# Fitting a minibinder to a HIRAN domain-containing protein

The surface this binder covered on its target, a HIRAN domain-containing protein, was mostly loop: the start of the chain, a short turn between two strands, and a stretch from much later in the sequence. The binder was a helical protein of 68 residues. All structures and binding effects described here were computed, and none were measured.

Target sequence: MKAIGHIHLIWRAGKGSRRISVGTIKKSASEGIRFQYNQEGVEQAKKLGFVHYEGFPDTDKIYNENVIEIFGQRLMRSERPDLQDFYDFWNIDLSKKEDKYYMLAFTQGLLPTDNFEFLAHFNPVKNLSFVTEITNLLKSQIPSDKVADGDVLRYELEPNNQYDNNAVKVFKEDLYLGHIKLIHCSVFHKTNKQFNLTVQGTEKNGVLKRIFVKASL

Starting binder: MTEEQKLKLDSIEQKSYDLLFLREESDKEIKKKVKKLLKLAKEIAKENPGQKAVEEFIEEDDESIKEL

Backbone model:
């Protein structure tokens, strides 16, 4: 069972907007890397200003050429001087740093200039370790001194959640922080093994603005 | 590539991934089993010349077992 099941291309209209899966990226030796838009997701996203991903202008087409080359353009170049800090933060297996499909899945392909995220459906393989983010944090107005890097967190599954039965609540002791990011939460429901959650990083401005979490089996 | 060959290749890839990623067996046993899987994948590649994805899979696995 592979660690990466497949990757969702996620789009948001803006900061705080709901995440919409506009497409799926799949990899196999038999078919290579393919990209296909999610028609329902694209229809909903277009109502909010989505057009298409640059390089894939036809939302009805299945793309099977240059897919990873086009998406891979958003990855950090290997010659940058801050590259080791980047690999450390995302907990990258350095033997796979040139694997663009792996890098998109494990770094989410984030750029400050757009609202795309590459969110993998992970499988609960041995030694799985990935970095994700807590959502709905800003509504809680949590003081900056309540959570620090390296803090151990706990979680609770919500299989009866009416909006998402894959939902995962995250806490520091009794302090509710929010939920594991859409798509990334699914792997928590696929195993009886307990994930270890630790704070990988934070962004702060008097209150906690973002919490990144390392989830490990 | 035939549907049968695609199914065989998918199985080969999954088994190779499990061996190399999970690392539950000794390096010697992993090497032995991955080399056997690669022989089967190379037979499929020979019957399907120019299939870049198969060639990349074979090359990546060859590199991985050199590191064991």
């Amino acid at each position: 069972m592979k660690a990466i099941g497949h990757i969702h291309l996620i789009w948001r209209a803006g900061k705080g907007s709901r995440r919409i899966s506009v497409g799926t990226i799949k990899k196999s030796a038999s078919e290579g890397i393919r990209f296909q838009y999610n028609q329902e997701g694209v229809e909903q996203a277009k109502k909010l200003g989505f057009v298409h991903y640059e390089g894939f202008p036809d939302t009805d087409k299945i793309y099977n050429e240059n897919v990873i080359e086009i998406f891979g353009q958003r990855l950090m170049r290997s010659e940058r001087p801050d590259l080791q800090d980047f690999y450390d933060f995302w907990n990258i297996d350095l033997s796979k740093k040139e694997d663009k499909y792996y890098m998109l899945a494990f770094t989410q392909g984030l750029l400050p200039t757009d609202n795309f995220e590459f969110l993998a459906h992970f499988n609960p393989v041995k030694n799985l370790s990935f970095v994700t983010e807590i959502t709905n944090l800003l509504k809680s107005q949590i003081p900056s001194d309540k959570v620090a890097d390296g803090d151990v967190l706990r979680y609770e599954l919500e299989p009866n959640n009416q909006y998402d039965n894959n939902a995962v609540k995250v806490f520091k002791e009794d302090l509710y922080l929010g939920h594991i990011k859409l798509i990334h939460c699914s792997v928590f429901h696929k195993t009886n093994k307990q994930f270890n959650l630790t704070v990988q990083g934070t962004e702060k401005n008097g209150v906690l603005k973002r919490i990144f979490v390392k989830a490990s089996l | 590539m035939t549907e049968e060959q695609k199914l065989k290749l998918d199985s080969i890839e999954q088994k190779s991934y499990d061996l190399l990623f999970l690392r539950e067996e000794s390096d010697k046993e992993i090497k032995k089993k991955v080399k056997k899987l690669l022989k089967l994948a190379k037979e499929i590649a020979k019957e399907n010349p120019g299939q870049k994805a198969v060639e990349e899979f074979i090359e990546e696995d060859d590199e991985s077992i050199k590191e064991l």

At the outset, binder helix 1 made most of the contacts. Its K6, L9, D10 and E13 lined the target's turn from S28 to E31, while its Y17, D18 and F21 reached the target's first residues. From helix 3, A53 and F57 rested against target A29. Each candidate was made from the best design so far.

## Candidate 1: K to R at position 6

Replacing K with R at position 6, in helix 1, was predicted to be severely damaging. K6 had lain against target S30 and formed a salt bridge with target E31, but with R6 the binder could not be placed reliably. Arginine keeps the charge, so lysine's size or shape probably mattered too.

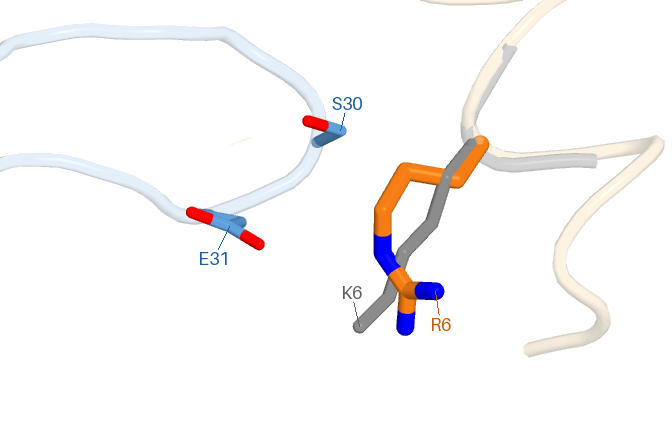
K to R at position 6 on the earlier pose, with the old side chain gray, the new one orange, and target S30 and E31 blue. Each close-up shows one of several predicted models, with close polar atoms joined by dashes; the text follows the consensus of the predictions, so the two can differ.

## Candidate 2: E13 to D, Y17 to A, D18 to N, F21 to M

Four helix 1 replacements, E to D at position 13, Y to A at 17, D to N at 18 and F to M at 21, together ranked far lower. The original residues had gripped the target's first three residues, including a salt bridge from E13 to target K2. No convincing binding arrangement remained, perhaps because a shorter acid and two missing rings left too little contact.

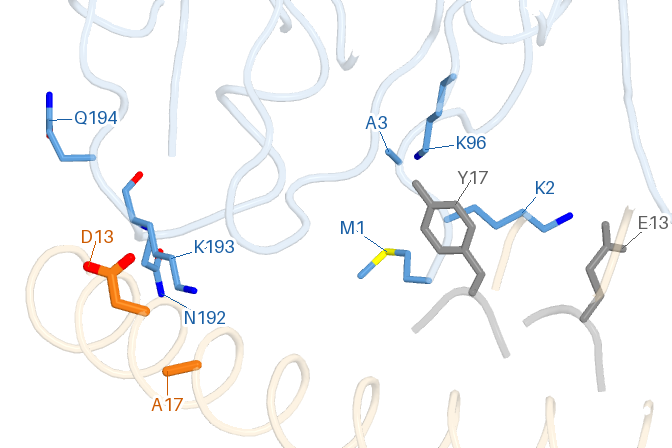
E to D at position 13 and Y to A at 17, overlaid on the earlier pose near target M1, K2 and A3.

## Candidate 3: S16 to V, Y17 to H, A53 to F

With S to V at position 16, Y to H at 17 and A to F at 53, the design was predicted to bind better and became the best design so far. A53 had reached only target A29, whereas F53 spread across target K27, A29, G32 and I33. Binder D61 also gained a hydrogen bond to the backbone of target M1.

In helix 1, position 16 made no lasting contact either way, and H17 kept target M1 but gave up K2 and A3. The broad ring of F53 is the likeliest source of the gain, though it was not introduced alone.

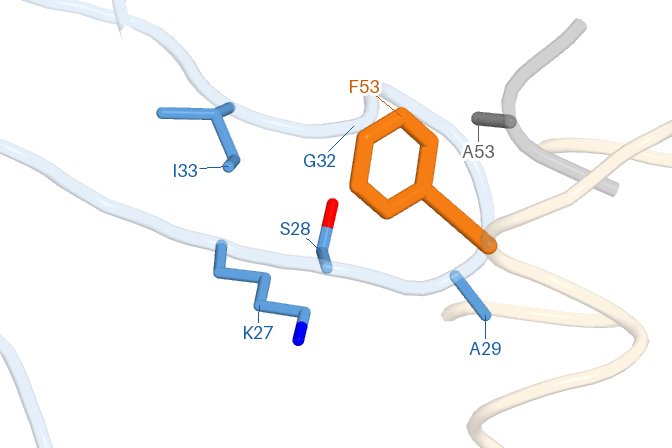
A to F at position 53, beside target K27, S28, A29, G32 and I33.

## Candidate 4: E13 to Y, H17 to W, E60 to I

Combining E to Y at position 13, H to W at 17 and E to I at 60 ranked far lower. E13 had touched target S28 and hydrogen-bonded to the backbone of target A29, H17 had met target M1, and E60 in helix 3 had grazed target K2. The variant's placement was uncertain, possibly because the larger rings crowded this snug site.

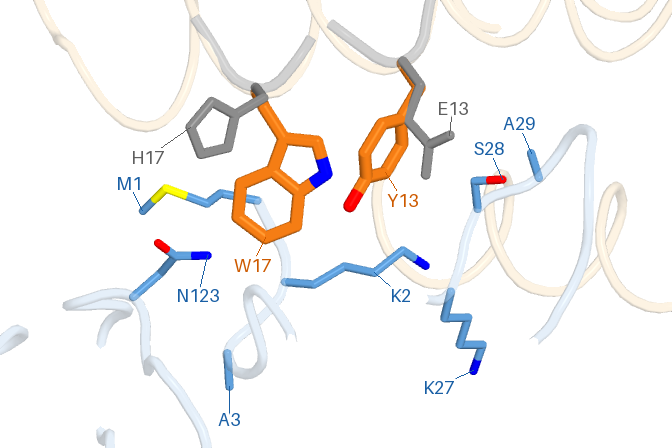
E to Y at position 13 and H to W at 17, on the earlier pose near target M1, K2, S28 and A29.

## Candidate 5: L to Q at position 9

L to Q at position 9 gave a design predicted to bind much worse. L9 had rested on target S30 from helix 1, and with Q9 no dependable complex emerged. A polar amide may be a poor substitute for leucine's nonpolar surface, even beside a serine.

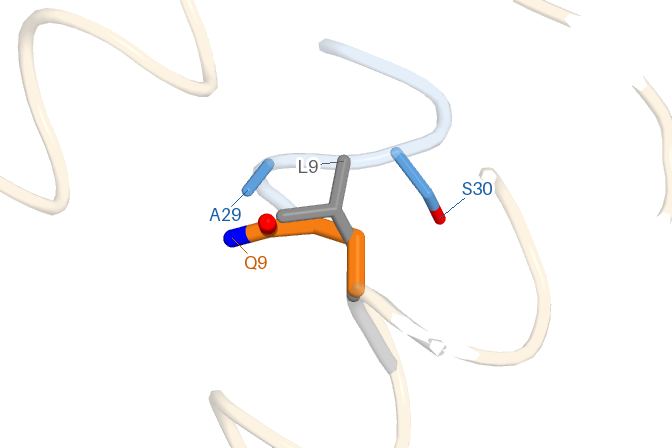
L to Q at position 9, overlaid on the earlier pose with target A29 and S30.

## Candidate 6: L20 to F, R23 to K, K28 to A, E63 to K

The set of L to F at position 20, R to K at 23, K to A at 28 and E to K at 63 ranked higher and was carried forward. Only position 20, in helix 1, steadily touched the target, meeting its M1 both before and after. Aromatic rings often pair well with methionine, but the contacts do not settle the cause. Binder S64 even lost its hydrogen bond to the backbone of target M1.

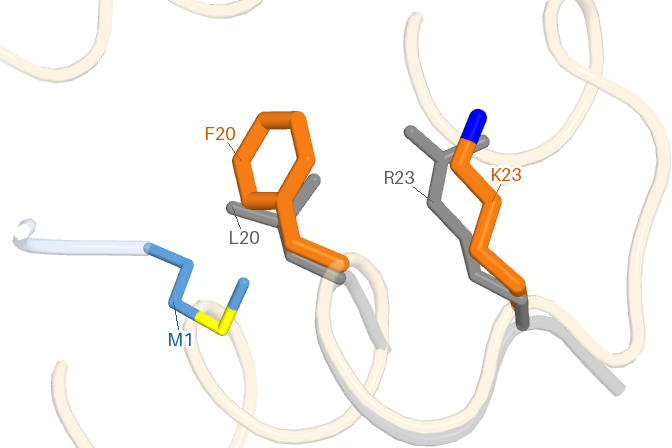
L to F at position 20 and R to K at 23, shown with target M1.

## Candidate 7: H17 to Y, F21 to Y, F53 to D

H to Y at position 17, F to Y at 21 and F to D at 53 were jointly predicted to be damaging. Y17 still met target M1, but Y21 lost target M1 and P124, keeping only K190. D53 no longer reached target K27 or I33. The lost packing probably outweighed the return of the hydrogen bond from binder S64.

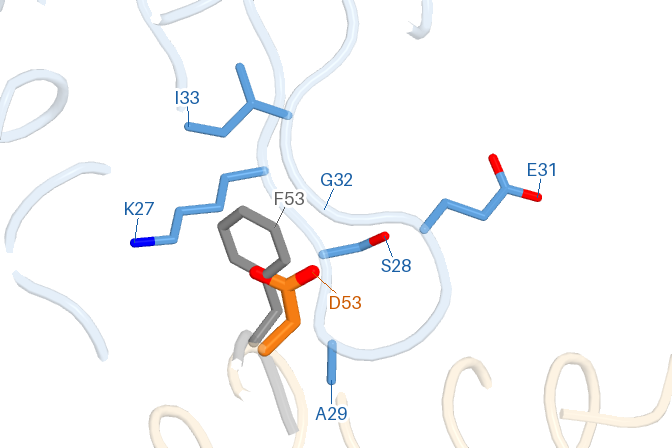
F to D at position 53, with target residues including K27, A29, G32 and I33.

## Candidate 8: V to L at position 54

V to L at position 54, in helix 3, was predicted to be advantageous and joined the best design so far. Both side chains only brushed target A29, and the contacts changed elsewhere. Binder F21 traded target K190 for N123 and V125, binder S64 regained its hydrogen bond to target M1, and binder H17 let go of that methionine. The larger leucine may have adjusted how the helices sat on the target.

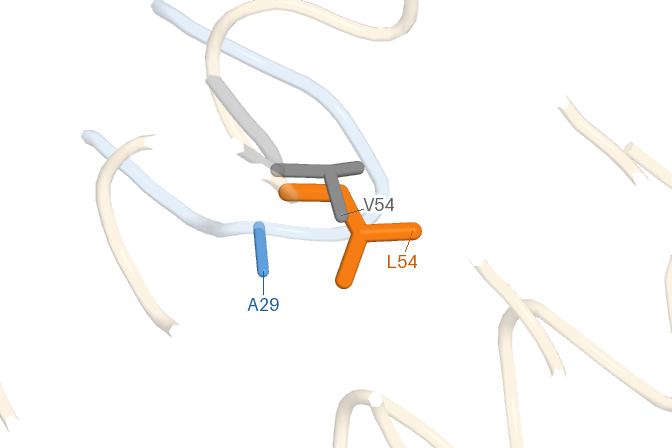
V to L at position 54, next to target A29.

## Candidate 9: F to N at position 53

On its own, F to N at position 53 ranked lower. N53 kept target A29 and G32 but lost K27 and I33. This isolated the value of the phenylalanine, and suggests that a small polar side chain cannot span the turn to reach the strands on both sides.

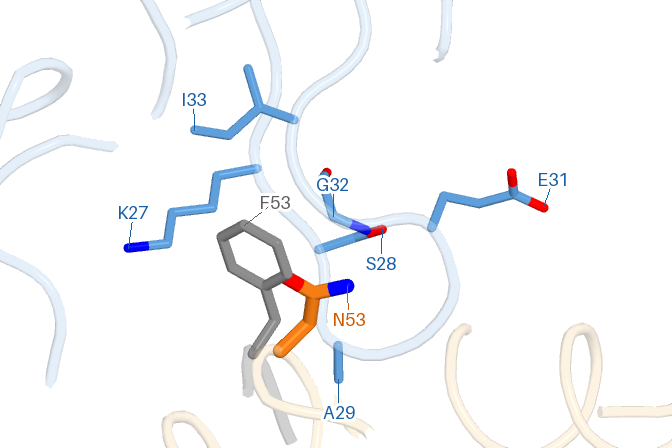
F to N at position 53, facing target K27, A29, G32, I33 and their neighbors.

## Candidate 10: K6 to R, F20 to M, F53 to G, S64 to E

A candidate carrying K to R at position 6, F to M at 20, F to G at 53 and S to E at 64 was predicted to bind far worse. The replaced residues had held both the target's turn and its M1, and no trustworthy placement was found without them. R6 had already been damaging alone, so the other replacements' share is unclear.

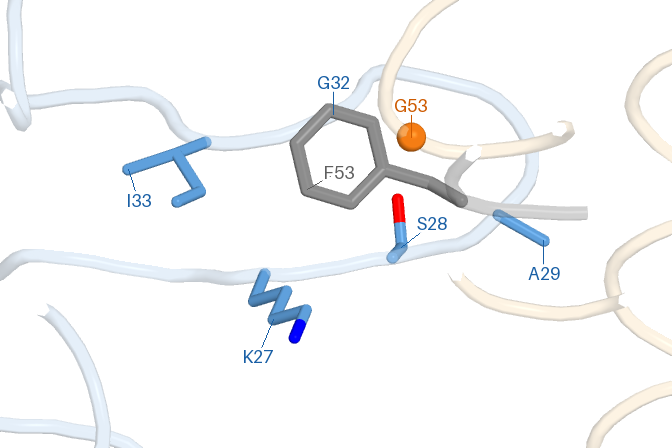
F to G at position 53, with target K27, S28, A29, G32 and I33.

## Candidate 11: E13 to W, L54 to V, E60 to K

Changing E to W at position 13, L back to V at 54 and E to K at 60 ranked much lower. E13 had formed a salt bridge with target K2, and E60 had leaned on the same lysine. The variant had no well-defined binding position. Removing both acids and adding a positive charge plausibly made this face unsuitable for target K2.

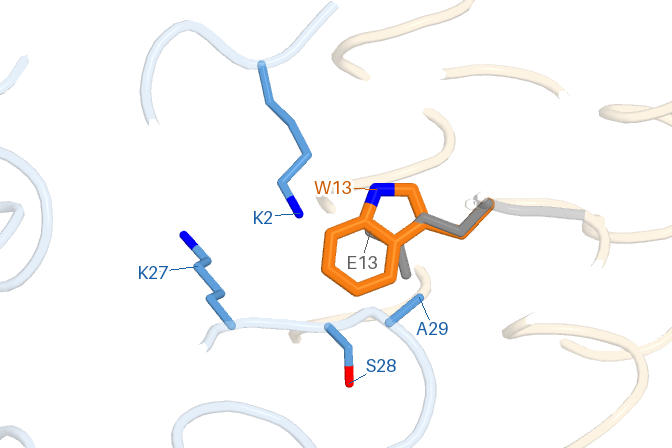
E to W at position 13, on the earlier pose beside target K2, K27, S28 and A29.

## Candidate 12: F20 to Y, F21 to Y, D61 to M, S64 to V

F to Y at positions 20 and 21, with D to M at 61 and S to V at 64, was predicted to be highly damaging. All four original residues had contacted target M1, and none of their replacements did, with Y21 retaining only target V125. The side chains of M61 and V64 lack the oxygens that probably held the target backbone, and the added hydroxyls may have disturbed ring packing.

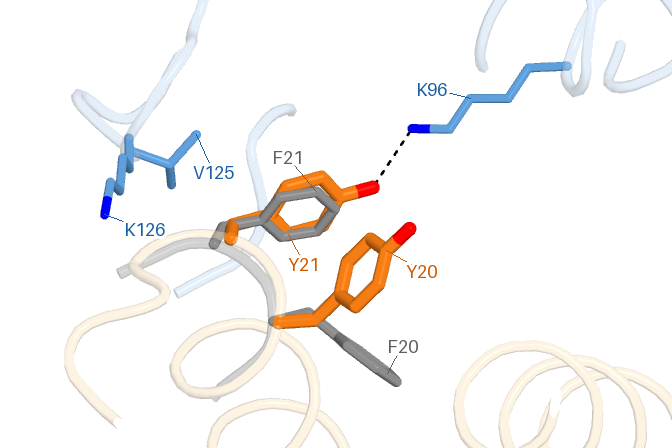
F to Y at positions 20 and 21, with the old binder laid onto the new pose near target K96, V125 and K126.

## Candidate 13: D to N at position 61

D to N at position 61, in helix 3, was predicted to be tolerated, ranking about level, and D61 stayed. Both residues hydrogen-bonded to the backbone of target M1, which suggests that this contact did not need a negative charge.

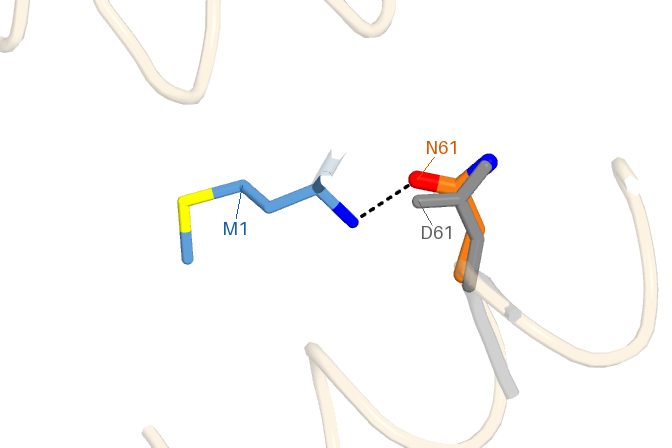
D to N at position 61, beside target M1.

## Candidate 14: Q to R at position 51

With Q to R at position 51, the design ranked about the same, and the replacement was not kept. Q51, in a binder loop, had no persistent target contact, and R51 only skimmed target S30. The position was probably too peripheral to matter much.

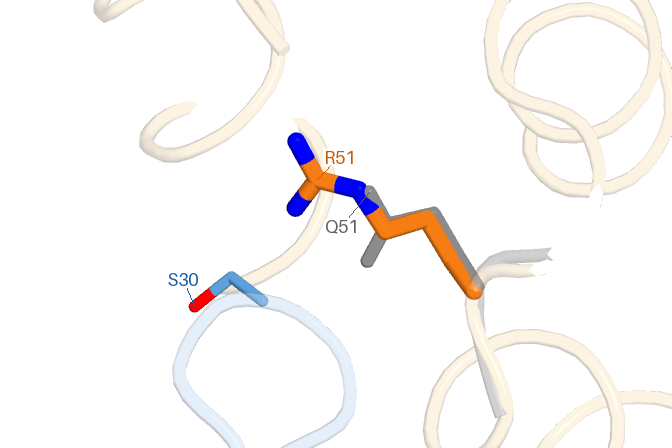
Q to R at position 51, near target S30.

## Candidate 15: K6 to S, F20 to I, F53 to I

Together, K to S at position 6 and F to I at positions 20 and 53 ranked far lower. The binder could no longer be positioned with confidence. Serine cannot form the salt bridge to target E31, and branched isoleucines may not reproduce the flat surfaces that had covered target M1 and the turn.

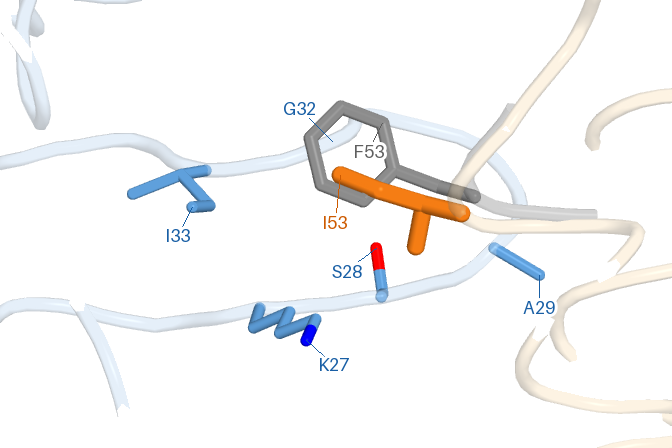
F to I at position 53, shown against target K27, S28, A29, G32 and I33.

## Candidate 16: S11 to D, F20 to M, F53 to A

After S to D at position 11, F to M at 20 and F to A at 53, the design was predicted to bind much worse. Position 11 stayed clear of the target and M20 still met target M1, but A53 touched only target A29. Binder H17 regained contact with target M1 while binder S64 lost its hydrogen bond there. Losing the ring at 53 probably contributed, as it did in candidate 9.

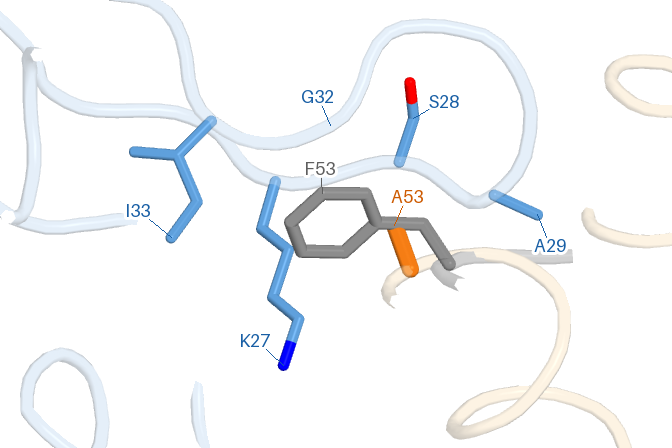
F to A at position 53, alongside target K27, S28, A29, G32 and I33.

## The final design

Candidate 8 was the overall best, predicted to bind far better than the start and with a confidently modelled interface. It carried V16, H17 and F53 from candidate 3, then F20, K23, A28 and K63 from candidate 6, and its own L54.

Final binder: MTEEQKLKLDSIEQKVHDLFFLKEESDAEIKKKVKKLLKLAKEIAKENPGQKFLEEFIEEDDKSIKEL

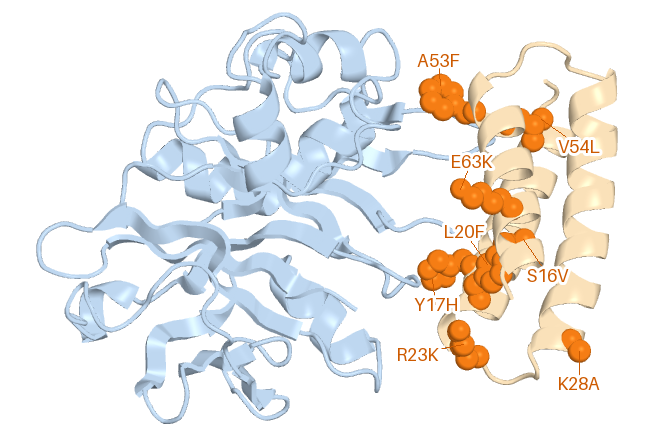
The whole final complex, with the target pale blue, the binder pale orange, and side chains that differ from the start as orange spheres.

## What this target wants from a binder

At the target's turn, the predictions favor a broad ring at binder position 53, where phenylalanine spanned target K27 to I33. Beside it, binder F57 covered target A29 and binder E56 paired with target K27, though neither was varied. On helix 1, they favor lysine at 6 for target E31 and leucine at 9 for target S30, which also had a hydrogen bond with binder D10.

At the start of the target chain, they favor phenylalanines at binder positions 20 and 21 around target M1, hydrogen-bonding side chains at 61 (D or N) and 64 (S) for its backbone, and glutamates at 13 and 60 near target K2. Most of that evidence came from grouped replacements. Leucine was preferred over valine at binder position 54 despite little direct contact.

The clearest binder choices to avoid, each predicted to be damaging alone, are R at 6, Q at 9 and N at 53. The grouped results also argue against bulky rings at 13, other non-aromatic residues at 53, and stripping away the contacts around target M1.